Antibody Fv mutations against malonate decarboxylase acyl carrier protein

Target, malonate decarboxylase acyl carrier protein: METLTFEFPAGAPARGRALAGCVGSGDLEVLLEPAAGGALSIQVVTSVNGSGPRWQQLFARVFAASTAPAASIRIHDFGATPGVVRLRLEQALEEAGHD

Starting Fv, numbered sequentially along each chain: VH: EVQLVESGGGLVQPGGSLRLSCAASGFYLDPLSMNWVRQAPGKGLEWVGEIEIKSNGYTTHYAESVKGRFTISRDDSKNSLYLQMNSLKTEDTAVYYCARFDKFIMRDSNGEDLLKPWGQGTTVTVSS VL: DIVMTQTPLSLSVTPGQPASISCKSSQSVLDKYGRTLLNWVLQKPGQSPQRLIYEASNRASGVPDRFSGSGSGTDFTLKISRVEAEDVGVYYCMQYYSPSTFGQGTKLEIK

In silico complex, binder last:
């Protein structure tokens, strides 16, 4: 298991918290909580070693730079494909009321 | 290995042109506003210009001293930043660095930051 | 452009003694989200610059806790609680609110 932490500039706080996905092979769990202060913080616990650059690029695609919410996101990844990861992140964002 | 490496420096005559490159490995430039900074021999750091990310339209900004002569571009598919320098003057002689100033952080399990803020520099000498 | 003024421009310090560097901006470098877009950069002799402090007060990865940044608005300070031999170099404050500018630099030497 590898733990990665990310911090990005962000816009307005997320409007609510969200939980998406599940604990299971080929899936991931995403917990999103609002935060103040113009930053997005993400912690990824993943079973896939050396995946940092892949996560960085995926987050850049999901969170168009100036529109990322101010939030704390915790991810527990069980080997999800990029498509599943994107789905769960977008699901959490929608549930949290973020555009 | 995490790296940010400039290349393309060299000796050029006044009025000439030179193209610098900056390549990242071990992380992606996509989400990062990137900058060129130069340092003339024995002098301090001087900002040259910036290029913003794709979602901001790749907008560029330049110091007055280089506006109209220098052009910054990026190719995110090649993970690279470029500086095209035209109409070079002797006062453009410097070490040129690519850099980012934002708070973006990516840390591994050992707490090491995997996003490099400064490159190693490439030397440009403009001399007759 | 935002002018960054550093004082002193040169500093000679006995090892173990504190050091303090002042940086004043000609206008606020605070963005609309409450972030202070002010970094401190160290360039050791013969090396490329390295990030020391980001957003006025946060130490970069691997920077010892004897370094601290403070300030708000237009007045900023970098402090070294106990100067060590490896702290020799030139310290720059810089802002990236718009457009980016650097201070003149403060050369730190060991006495």

All structures and effects on binding below were computed, and none has been checked by experiment.

1. H:M106R was predicted to be very harmful relative to the starting design, which remained the reference (H: and L: mark the heavy and light chains; target residues have no prefix). The methionine, in CDR-H3, had packed against F6 and G52, whereas the arginine variant could not be placed reliably on the target. A charged group was probably a poor match for that nonpolar patch.

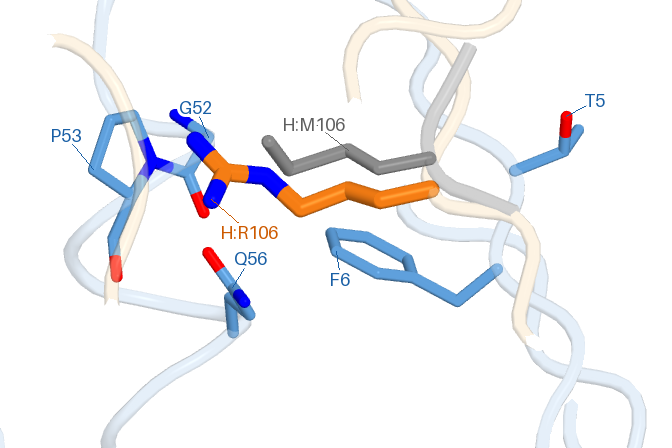
H:M106R laid onto the earlier design's pose near F6, G52 and Q56, with the old side chain gray, the new one orange and target residues blue. The close-ups each come from a single predicted structure, whose polar contacts are dashed; some don't hold up in repeat predictions, and the text doesn't count them.

2. H:D108L, also in CDR-H3, scored below the reference. The aspartate had only grazed T3 and L4. Leucine packed against E2, but neighboring H:S109 lost its side-chain hydrogen bond to the T3 backbone, which may have outweighed the added packing.

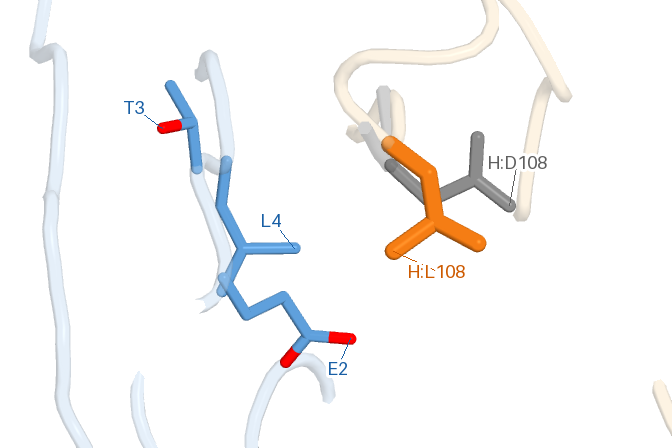
H:D108L beside target residues E2, T3 and L4.

3. H:L115D in CDR-H3 was predicted to be harmless, but offered no gain and was not kept. A marginal contact with Q56 disappeared, and others shifted. H:K103 gained a salt bridge with E7, H:D102 met P9, and H:F104 traded P9 for Q56, while H:Y28 left P53 and H:D30 lost its hydrogen bond to Q57. These changes may have roughly canceled.

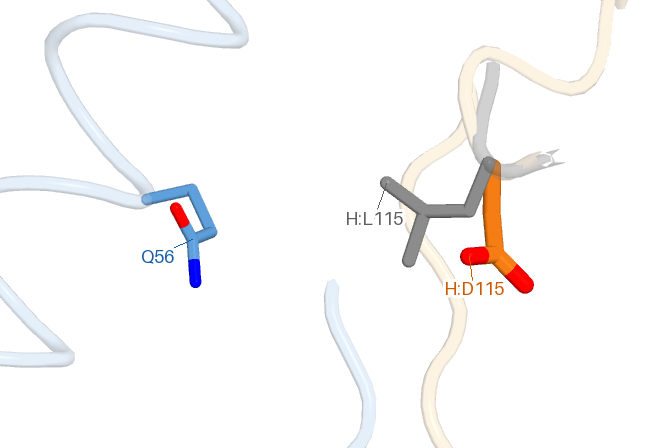
H:L115D with target residue Q56.

4. With H:S109G, the design scored below the reference. This CDR-H3 serine had held the T3 backbone through both its own backbone and its hydroxyl, and the variant had no dependable pose. Glycine removes the hydroxyl and loosens the chain, either of which could have weakened this attachment.

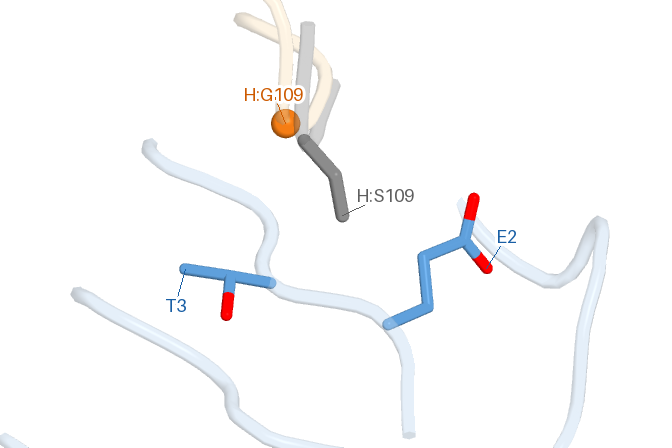
H:S109G near target residues E2 and T3.

5. H:S109L was predicted to be very harmful. Where serine had hydrogen-bonded to T3, the modeled complex was now too uncertain to interpret. Leucine cannot replace the hydroxyl's bond, and its bulk may have made a close approach to the target backbone difficult.

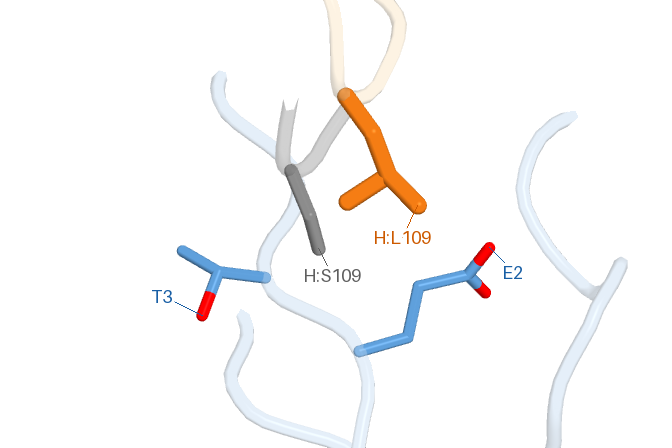
H:S109L alongside target residues E2 and T3.

6. H:S109R scored far below the reference, again without a trustworthy pose. Arginine can donate hydrogen bonds, but from much farther out than serine. Together, the substitutions suggested that the spot beside T3 called for a side chain that was both small and polar.

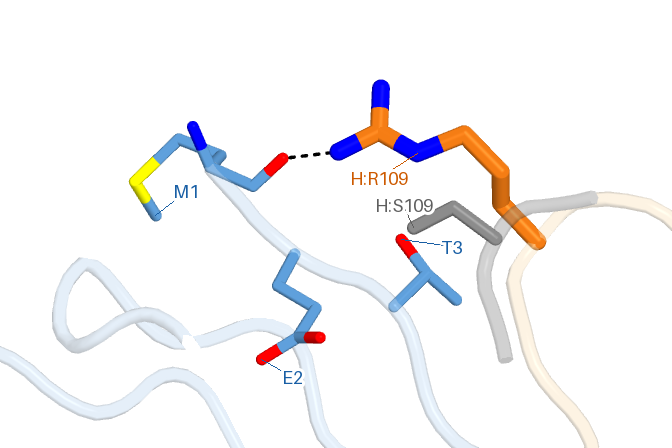
H:S109R with target residues M1, E2 and T3.

7. L:D31H, in CDR-L1, was predicted to be very helpful and became the new reference. Neither aspartate nor histidine made a stable contact with the target. Nearby L:Y33 gained packing against A12, while H:D30 lost its hydrogen bond to Q57. Replacing the negative charge may have let the light-chain loop sit more favorably, although the contacts alone did not explain so large a gain.

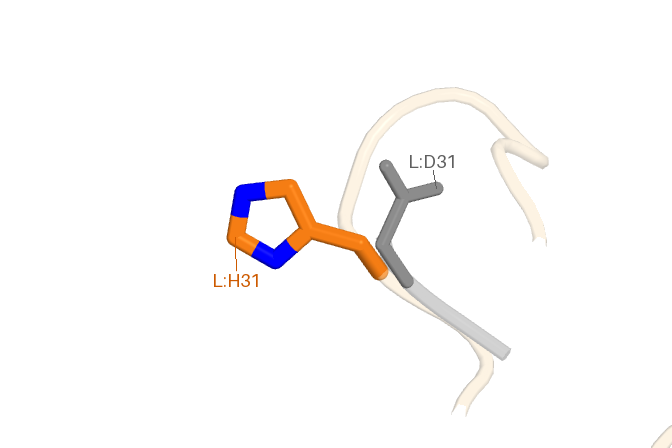
L:D31H, with no target residue close enough to be drawn.

8. L:Y33N scored far below the new reference. The CDR-L1 tyrosine had rested against G11, A12 and G37, and without it no convincing pose emerged. Such small loop residues leave backbone accessible to a flat ring, and asparagine was probably too short and polar to cover that surface.

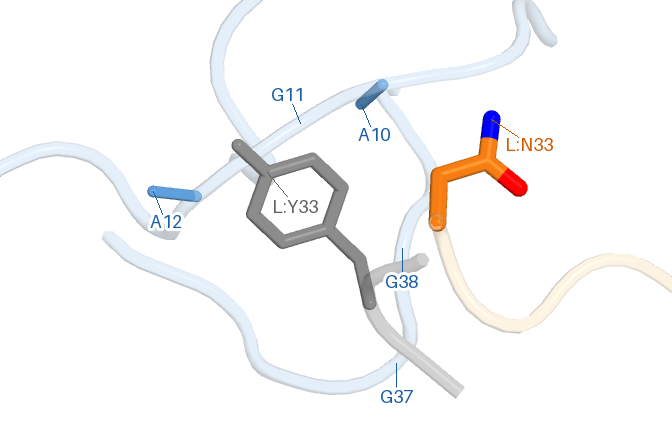
L:Y33N among target residues A10, G11, A12, G37 and G38.

9. The CDR-H3 mutation H:D102S was predicted to be harmful. In the reference, aspartate packed against P9, which serine hardly reached. The simplest reading was that length mattered here, since even a charged residue can contribute packing.

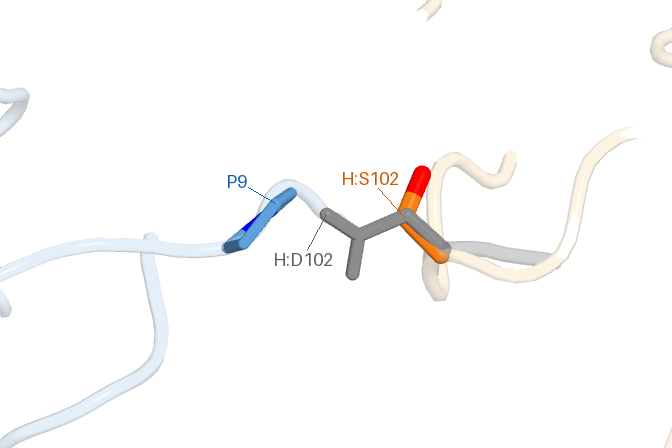
H:D102S next to target residue P9.

10. H:D30N, in CDR-H1, scored above the reference and was carried forward together with L:D31H. The aspartate had been making only faint contact with Q57, and asparagine restored a hydrogen bond to it. A neutral amide of nearly the same size can both donate and accept hydrogen bonds, and costs less to remove from water, which plausibly suited a glutamine partner.

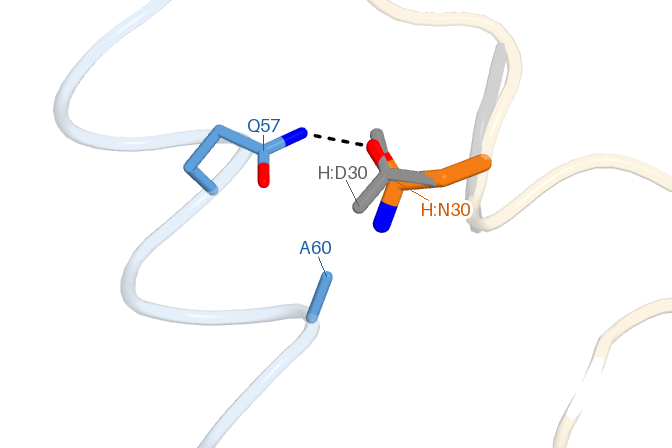
H:D30N with target residues Q57 and A60.

11. Against that double mutant, H:R107L was predicted to be harmful. This CDR-H3 position kept its backbone hydrogen bond with T5, and leucine added packing on the same residue, but H:K103 lost contact with A39. That loss, or the removal of a positive charge near a strand carrying E2 and E7, may have cost more than the packing returned.

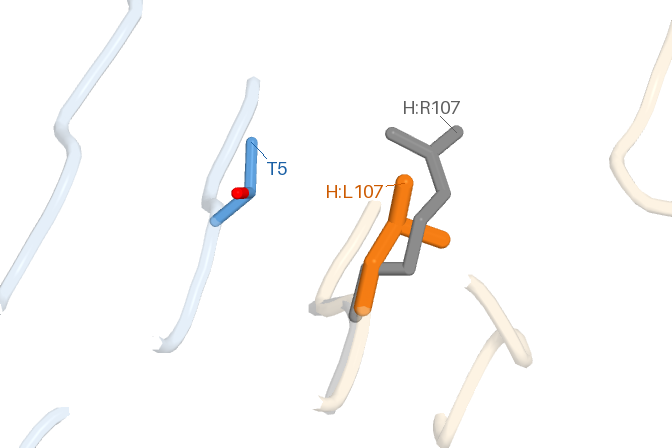
H:R107L beside target residue T5.

12. H:P31G scored about level with the reference and was not adopted. The CDR-H1 proline had packed on Q56 and A60, while glycine merely brushed A60, and the bond from H:N30 to Q57 disappeared. This suggested that neither the proline's packing nor that hydrogen bond was indispensable.

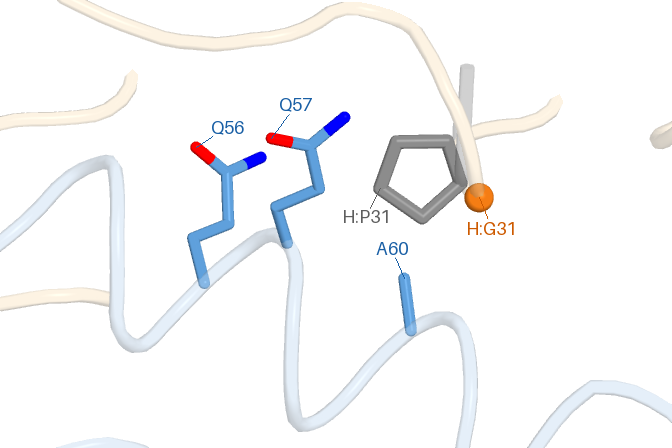
H:P31G near target residues Q56, Q57 and A60.

13. L:R35H in CDR-L1 was predicted to be very harmful. Histidine retained arginine's packing on P9 and G38, and added both packing on A10 and a hydrogen bond to its backbone. Elsewhere, L:Y33 exchanged A12 for T67, and H:K103 lost its salt bridge with E7 and its contact with A39. The local gains apparently did not cover the disruption to these neighbors.

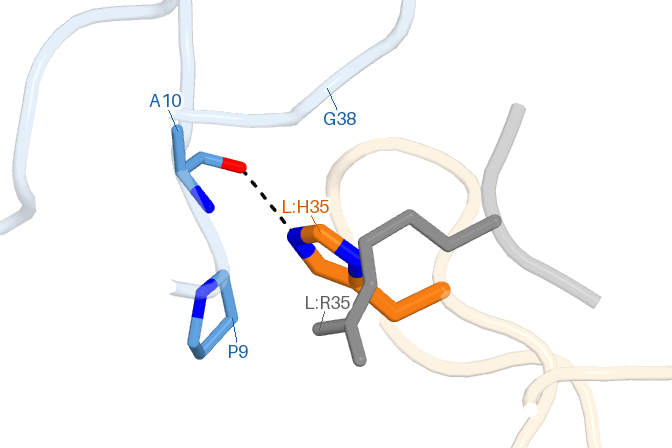
L:R35H with target residues P9, A10 and G38.

14. The H:M106V variant scored below the reference. Valine still packed against F6 but no longer reached G52, and the H:N30 bond to Q57 was lost. Taken with the arginine result, this suggested that the site favored a side chain both nonpolar and long enough to span F6 and G52.

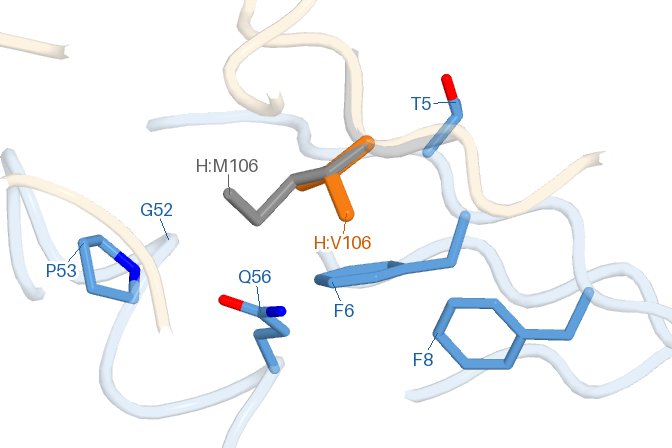
H:M106V amid target residues including F6, F8, G52 and Q56.

15. L:R35L scored far below the reference. Arginine had lain against P9 and G38, but the leucine variant gave no reliable arrangement to compare. Since histidine had also fared badly, arginine's reach, its charge or both probably mattered.

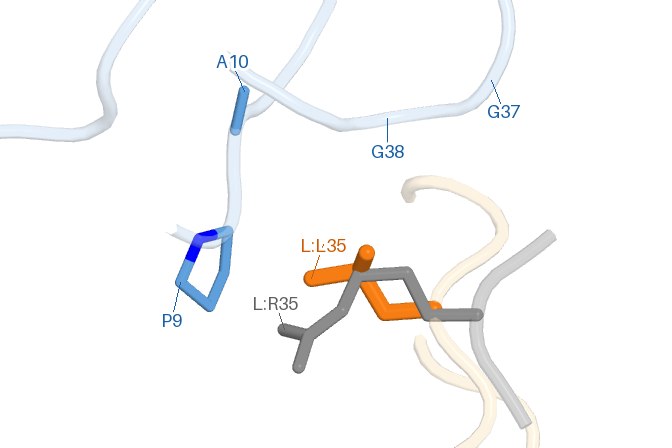
L:R35L near target residues P9, A10, G37 and G38.

16. H:F104N, in CDR-H3, was predicted to be harmless, with no advantage to justify changing the reference. Phenylalanine had packed on F8 and P9, and asparagine kept only F8. The ring seemed dispensable, perhaps because other binder residues also covered P9.

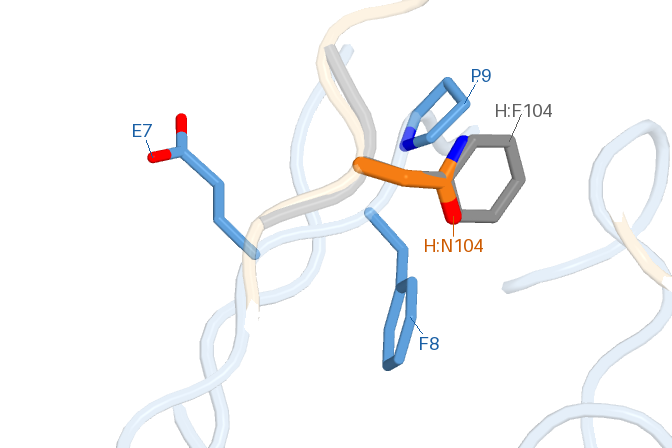
H:F104N beside target residues E7, F8 and P9.

17. For H:D108Y, the predicted effect was very harmful. Unlike aspartate, which skimmed T3 and L4, tyrosine packed on E2 and L4. H:S109 gained packing on T3 but lost its side-chain hydrogen bond there, while H:N30 lost its bond to Q57 and H:K103 its contact with A39. As with leucine, a larger, more hydrophobic residue appeared to disturb the adjacent serine.

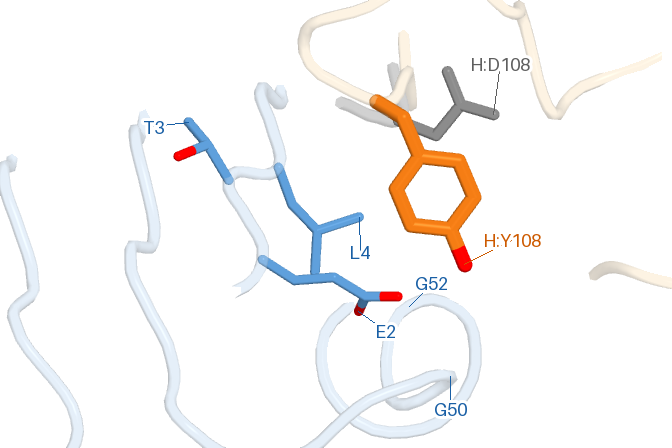
H:D108Y with target residues E2, T3, L4, G50 and G52.

18. H:F27L, in CDR-H1, scored below the reference. Both side chains made only glancing contact with Q56. Farther away, L:Y33 gained packing on G38 and a hydrogen bond to the A12 backbone, while H:N30 lost its bond to Q57 and H:K103 left A39. The effect was probably indirect, with phenylalanine perhaps supporting the shape of its loop.

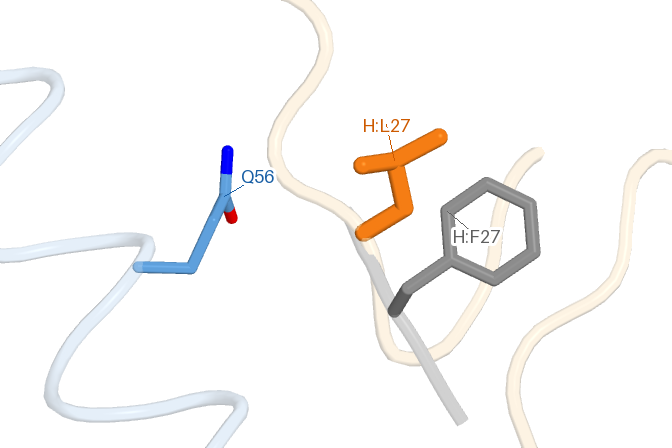
H:F27L alongside target residue Q56.

The best design overall was variant 10, carrying L:D31H and H:D30N. It scored far above the starting Fv, although its interface was predicted with only moderate confidence.

Final sequence: VH: EVQLVESGGGLVQPGGSLRLSCAASGFYLNPLSMNWVRQAPGKGLEWVGEIEIKSNGYTTHYAESVKGRFTISRDDSKNSLYLQMNSLKTEDTAVYYCARFDKFIMRDSNGEDLLKPWGQGTTVTVSS VL: DIVMTQTPLSLSVTPGQPASISCKSSQSVLHKYGRTLLNWVLQKPGQSPQRLIYEASNRASGVPDRFSGSGSGTDFTLKISRVEAEDVGVYYCMQYYSPSTFGQGTKLEIK

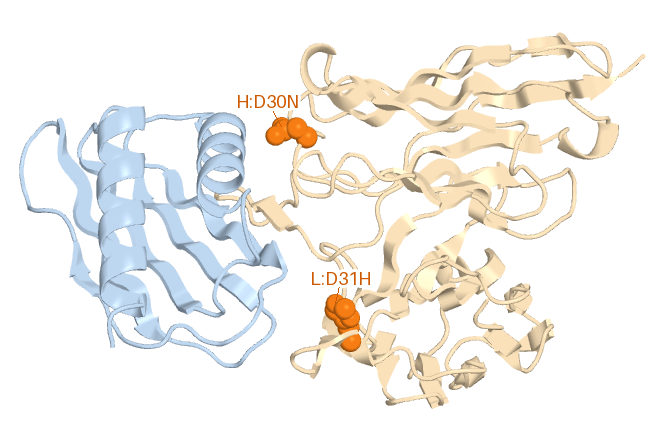
The whole final complex, with the target pale blue, the binder pale orange and the side chains from L:D31H and H:D30N as orange spheres.

The predictions favored a binder that laid CDR-H3 along the target's N-terminal strand, with backbone hydrogen bonds from H:I105 to E7, H:R107 to T5 and H:S109 to T3. Along this stretch they preferred a long nonpolar side chain at H:106, arginine over leucine at H:107, aspartate over bulky hydrophobic residues at H:108, and a small hydroxyl-bearing side chain at H:109. H:D102 supplied enough reach to meet P9. H:K103, never itself mutated, formed a salt bridge with E7 and packed on F8, P9 and A39.

On the light chain, the models favored an aromatic ring at L:33 over G11, A12 and G37, arginine at L:35 against P9 and G38, and histidine over aspartate at L:31, just outside the contact surface. Along the target helix, H:Y28 packed on P53, Q56 and Q57, and a neutral amide was preferred at H:30. H:P31, H:F104 and H:L115 each tolerated the single replacement tried.

The predictions argued against charging or shortening H:M106, replacing H:S109, or putting smaller residues in place of L:Y33 and L:R35. They also disfavored extra local packing at H:107, H:108 or L:35 that came at the expense of contacts made by H:K103 or H:S109.